# Designing a minibinder against a bacterial DUF4265 domain-containing protein

The target, a DUF4265 domain-containing protein: MVAVKYDDLSMSFEFVSCAAPTAHNAYVSLDSGKIYWTSEFNDDFDEEIPDDIETSDRYVAIPHKTELGLGRRLALQFVAQELPERYDQVEEFFRRPGAYARFKDLAEREGILEIWYSFEADCVERALRQWCAENGLEVLES

The starting minibinder: SIAAQFRKVDDFIDSLRRQLEEGKITFSEAFEKFLFFLIANPGLKPEVVVAGFRDLSDLLDLHQ

Modelled complex:
């Protein structure tokens, strides 16, 4: 079973997830655990990318957060638990662009922004560890 | 200190936000600028980098 450091996986997941689906991609080698980043917007100035990275069964693509249900649903779940009196307000944020920024501003004013970061980090970690188990990857603690 | 690293990233993300709001850069340019910022700051701790990507993602969600 090939191993990957959690910190490397987490950073790669955020690289993939910070752009629209497919705009950023990251692949884990099932032979070495090495992670490769690709972007349609930038020239590849990272390490060399294997020619068969998209077609070989020896690489697995790190999923976008939307594939793991870690988007607006997670923010609304958090609000339901920690600040239910503001649920309708936060739900309204997600009807317009910039929802997460407004949500984080609210969380900061209410003194729960650090709790949000911990909650988000825990949920992402559980999802990524499950994804690794499904793909035969061992997770190393960094 | 890690607090100083968080402030450095927060300030940079705020700069990107202003440039986006003023129409001076595109979303692709904001991603590129953040990646170059990471390259210029190789000592940033992973948790700081992760938070930066999440803040950047929130800014770019303006199109959704």

All structures and binding outcomes here are computed predictions, and none is measured in an experiment.

## 1. Ser28Glu, Val50Ala and Ser57Asp

The binder's Ser28 lies in helix 2, and Val50 and Ser57 in helix 3. Their partners are unknown, since the starting design cannot be placed reliably on the target. With two added acids and a smaller residue 50, is this mutant predicted to bind worse?

Yes, it is worse. Its placement is also uncertain, so contacts cannot say why, and the start remains the incumbent.

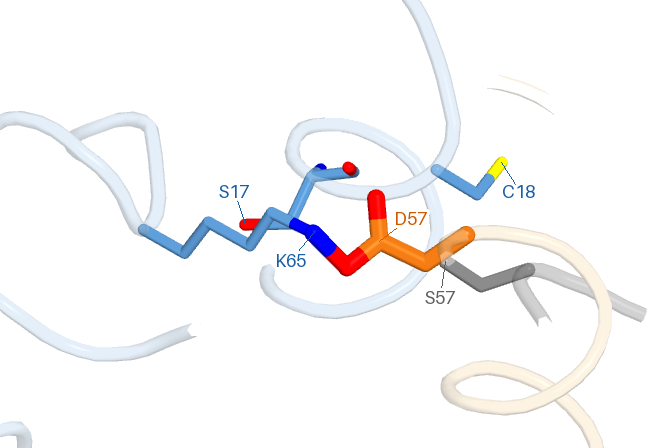
Ser57Asp near target Ser17, Cys18 and Lys65, with the old side chain gray, the new one orange and target residues blue. Each close-up shows one of several predicted models, with close polar atoms joined by dashes; a bond that most other predictions lack is treated as absent in the text.

## 2. Phe31Leu, Ile39Asn and Arg54Ala

Helix 2 loses an aromatic ring and gains a polar amide, while helix 3 loses a positive charge. No partners are established for the old residues. Is this neutral for predicted binding?

No, it is detrimental. No dependable pose emerges, and the three effects cannot be separated.

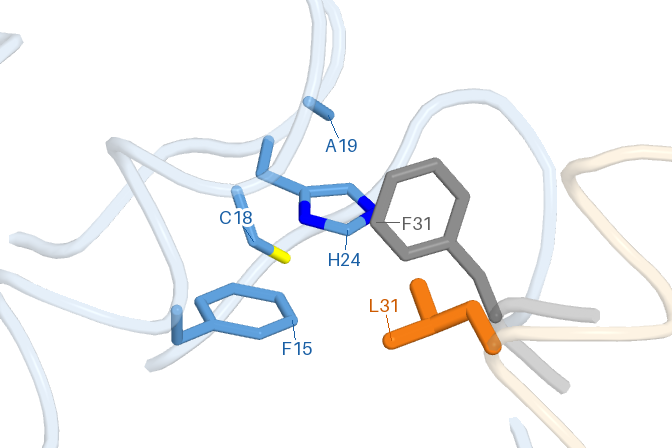
Phe31Leu beside target Phe15, Cys18, Ala19 and His24.

## 3. Ser57Leu

The binder's small, polar Ser57, its contacts undefined, becomes a hydrophobic leucine. Is the mutant a predicted improvement or a regression?

A regression. The binder still has no clear placement, leaving the cause open.

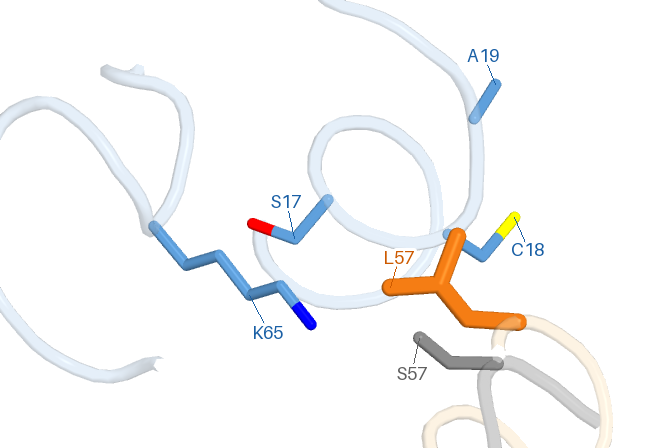
Ser57Leu near target Ser17, Cys18, Ala19 and Lys65.

## 4. Val48Ile

Val48, in helix 3 and without a known partner, grows by one carbon. Do you think this pushes predicted affinity up or down?

Neither direction, it seems. The pose stays unresolved, and the exchange may be too conservative to matter. The incumbent keeps valine.

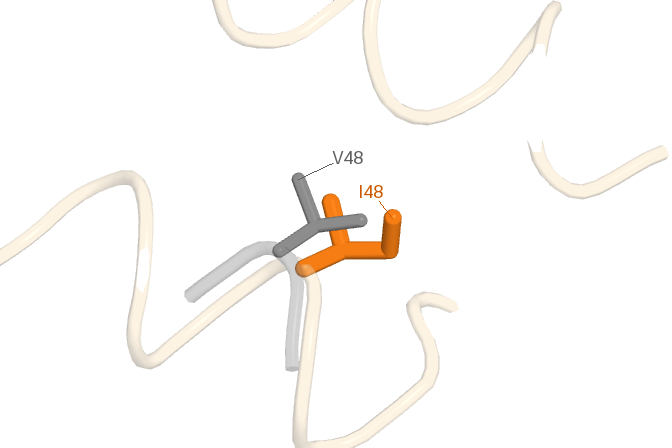
Val48Ile, with no target residue near enough to draw.

## 5. Ser57Asp and Asp58Ser

These helix 3 neighbours, neither with defined contacts, trade side chains and move a negative charge back one position. Would that make modelled binding worse or better?

Worse. Net charge is unchanged, so the location of these side chains may matter, but there is no trustworthy pose to show how.

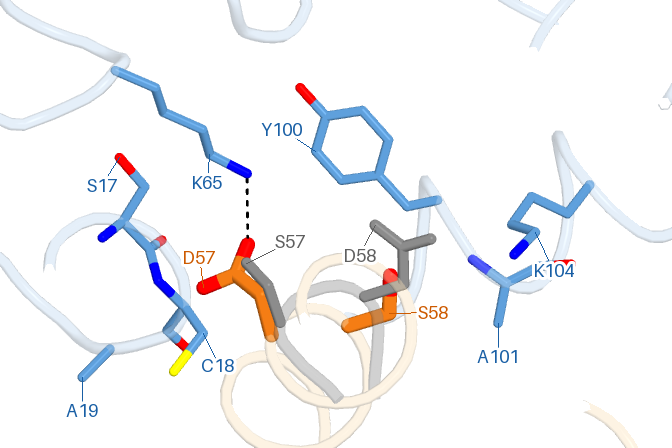
Ser57Asp and Asp58Ser with target Cys18, Lys65, Tyr100 and Lys104.

## 6. Val50Tyr

A bulky aromatic replaces Val50 in helix 3, whose surroundings on the target are uncertain. Is this mutant expected to bind worse than the incumbent?

Yes, it is worse. Neither design docks convincingly, so the loss goes unexplained.

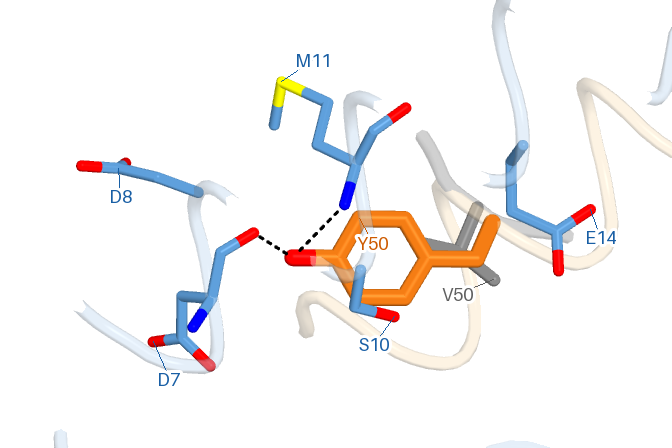
Val50Tyr among target Asp7, Ser10, Met11 and Glu14.

## 7. Ala51Arg

Ala51 in helix 3, with no assignable contacts, becomes a long, positively charged arginine. Is this substitution neutral for predicted binding?

No, it is strongly beneficial, and the mutant becomes the incumbent. The binder now takes a well-defined pose, with Arg51 against target Tyr117. Arginine can lay its chain and flat charged end against an aromatic ring, which may help anchor the helix. The added charge may also suit this acidic target.

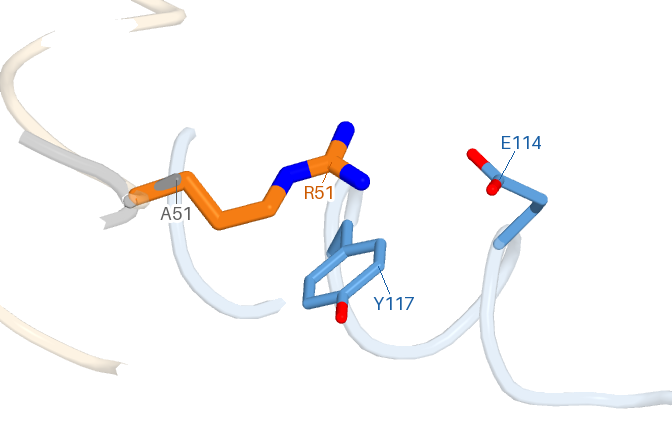
Ala51Arg with target Glu114 and Tyr117.

## 8. Ser28Glu and Glu32Arg

In binder helix 2, Ser28 only grazes target Phe41, and Glu32 sits near target Asp44, another negative charge. Does replacing both give a predicted improvement or a regression?

An improvement, and both are carried forward. Glu28 hydrogen-bonds to target His24 and rests on Phe41, while Arg32 forms a salt bridge with Asp44. Binder Phe31 also trades target Ala19 for Phe15. Turning repulsion into attraction is a plausible reason, though neither substitution is tested alone.

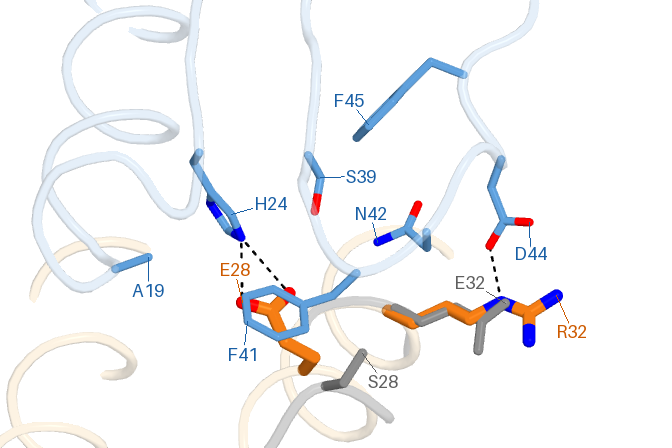
Ser28Glu and Glu32Arg facing target His24, Phe41 and Asp44.

## 9. Glu28Asp, Phe36Gly and Arg54His

Binder Glu28 contacts target His24 and Phe41, binder Phe36 brushes target Asp44, and binder Arg54 forms salt bridges with target Glu14 and Glu120. Would you expect three shorter side chains to move affinity up or down?

Far down, by the prediction. Asp28 loses the His24 hydrogen bond, Gly36 makes no steady contact, and His54 offers the glutamates hydrogen bonds in place of salt bridges. Binder Arg32 also loses its bridge, and binder Asp58 its contact with target Tyr100. Weaker charge pairing probably contributes, and glycine may loosen helix 2.

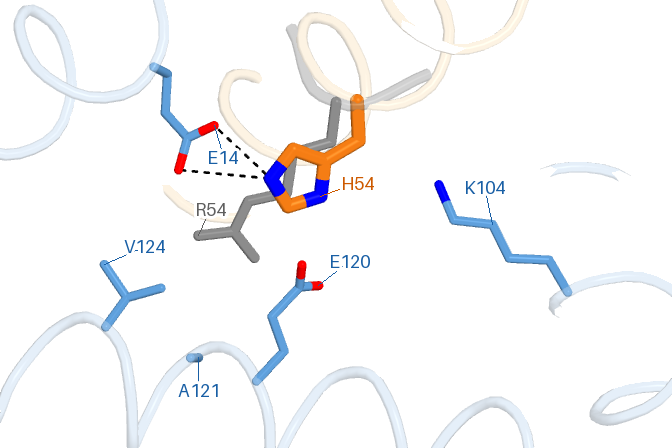
Arg54His near target Glu14, Lys104 and Glu120.

## 10. Ser57Asp and Leu62Ala

In binder helix 3, Ser57 touches target Cys18 and hydrogen-bonds to its backbone, while Leu62 leans on target Gly98. Would an acid at 57 and an alanine at 62 make computed binding worse or better?

Much better, giving a new incumbent. Asp57 stays against Cys18, hydrogen-bonds to the target's Ala19 backbone and forms a salt bridge with its Lys65. Ala62 just skims target Pro97 and Gly98. Binder Phe27 and Glu28 gain packing on target Pro21 and Thr22, although Glu28 loses its His24 bond and nears target Glu40. The new bridge or reduced bulk at 62 could explain the gain.

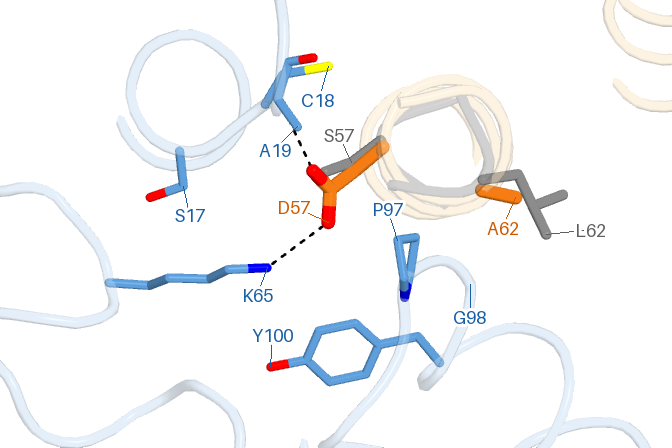
Ser57Asp and Leu62Ala with target Cys18, Ala19, Lys65, Pro97 and Gly98.

## 11. Arg54Tyr and Asp61Asn

Binder Arg54 pairs with target Glu14 and Glu120, and binder Asp61 hydrogen-bonds to the backbone of target Gly98. With both charges removed, is the mutant predicted to bind worse?

Yes, far worse, and it no longer has a reliable pose. Tyrosine cannot form arginine's salt bridges, and asparagine may hold the backbone less firmly. Either could be responsible.

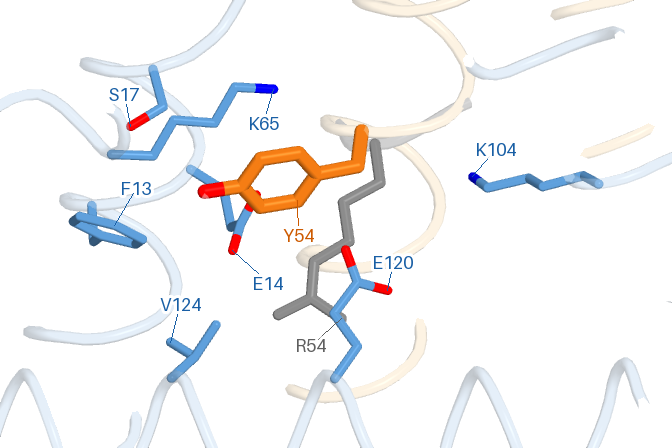
Arg54Tyr, laid onto the earlier design's pose, near target Glu14, Lys104 and Glu120.

## 12. Phe27Val, Ile39Val and Asp57Ser

In binder helix 2, Phe27 rests on target Pro21 and Ile39 on target Phe45. Both shrink, while Asp57, the partner of target Lys65, returns to serine. Is the combination neutral for modelled binding?

No, it is beneficial, and all three are kept. The valines retain those contacts, and Ser57 keeps the Ala19 backbone bond without the salt bridge. Binder Gln64 now reaches Pro21, and binder Glu28 is no longer near target Glu40, which may ease repulsion. The Lys65 bridge appears dispensable here.

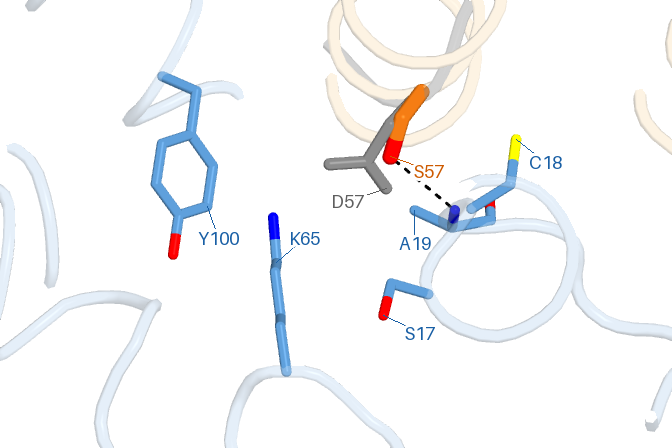
Asp57Ser beside target Cys18, Ala19 and Lys65.

## 13. Arg54Pro and Asp61Tyr

Binder Arg54 bridges target Glu14 and Glu120, while binder Asp61 touches target Pro97 and bonds to the Gly98 backbone. Are proline and tyrosine a predicted improvement or a regression?

A large regression, with the binder's placement becoming uncertain. Proline removes the charge and probably distorts helix 3, while tyrosine may fit poorly against the target loop.

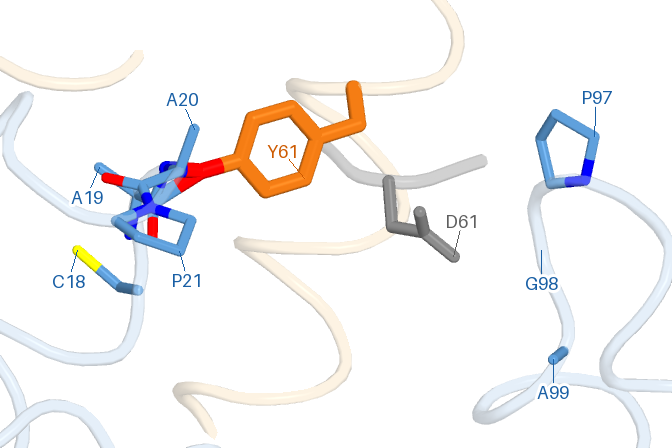
Asp61Tyr with target Ala19, Pro21, Pro97 and Gly98.

## 14. Leu35Ile and Asp61Ser

Leu35 in binder helix 2 nestles against target Phe15 and Phe45, and binder Asp61 holds the target's Pro97–Gly98 loop. In your view, does this pair of substitutions send predicted affinity up or down?

Sharply down. Ile35 keeps only Phe45, Ser61 hardly reaches the loop, and the pose shifts, costing binder Val27 and Glu28 their packing at target Pro21 and Thr22. Isoleucine's different branching and the lost backbone bond are both plausible causes.

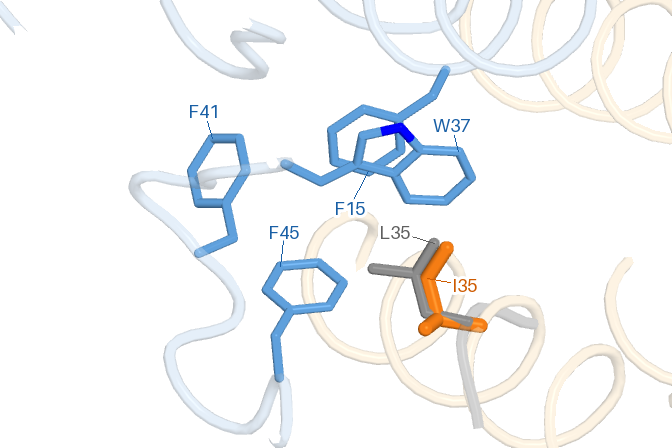
Leu35Ile among target Phe15, Trp37, Phe41 and Phe45.

## 15. Pro46Arg

Pro46 in binder helix 3 lies against target Asp7 and Met11. Would arginine make predicted binding worse or better?

Neither, so proline stays. Arg46 forms a salt bridge with Asp7 and touches target Tyr6 and Ser10, but leaves Met11, and binder Val50 loses contact with Ser10. The gains and losses may cancel.

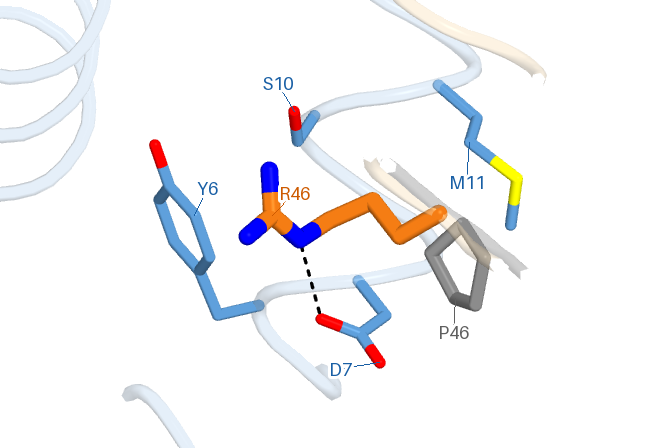
Pro46Arg with target Tyr6, Asp7, Ser10 and Met11.

## 16. Val27Met and Asp61Ile

Binder Val27 sits on target Pro21, and binder Asp61 engages target Pro97 and Gly98. With a longer chain at 27 and a hydrophobic one at 61, is the mutant expected to bind worse?

Yes, much worse. The binder adopts a different pose in which neither new residue steadily contacts the target. Isoleucine's side chain cannot hydrogen-bond, a likely factor, though methionine may contribute too.

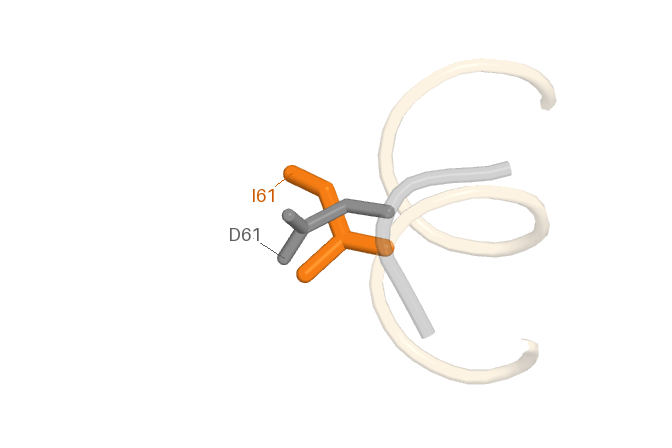
Asp61Ile, with the old binder laid onto the new pose and no target residue near enough to draw.

## What the predictions favor

The best design is mutant 12, predicted to bind far better than the start. It carries Phe27Val, Ser28Glu, Glu32Arg, Ile39Val, Ala51Arg and Leu62Ala.

Its sequence: SIAAQFRKVDDFIDSLRRQLEEGKITVEEAFRKFLFFLVANPGLKPEVVVRGFRDLSDLLDAHQ

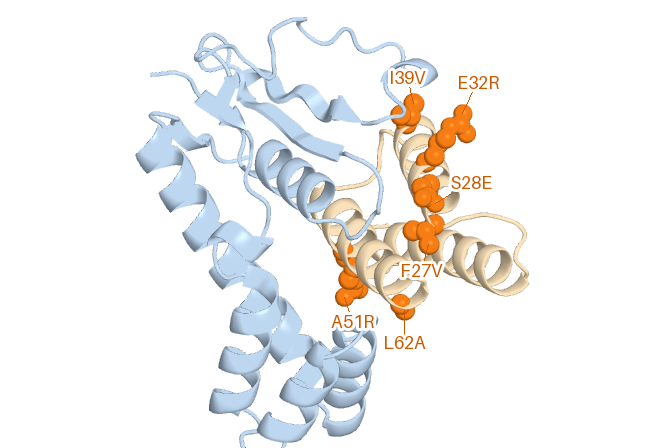
The final complex, with the target pale blue, the binder pale orange and side chains that differ from the start as orange spheres.

The predictions favor arginine at binder position 51, against target Tyr117, the only gain traced to a single substitution. They also favor complementary charges: binder Arg54 with target Glu14 and Glu120, and binder Arg32 with target Asp44. In the best model, binder Asp55 and Asp58 pair with target Lys104.

Hydrophobic side chains carry the middle of the interface, where binder Phe31, Leu35, Phe36, Val39 and Phe53 cover a surface that includes target Phe15, Cys18, Trp37, Phe41 and Phe45. Beside the target's loops, the favored binder residues are compact: valine at 27, alanine at 62, and serine at 57 and aspartate at 61 to hydrogen-bond with the target backbone.

The predictions argue against replacing Arg54 or Asp61, since every mutant that does so fares far worse, although each carries other substitutions too. An acid facing target Asp44 also looks best avoided, and an extra salt bridge need not raise predicted affinity, as Arg46 shows.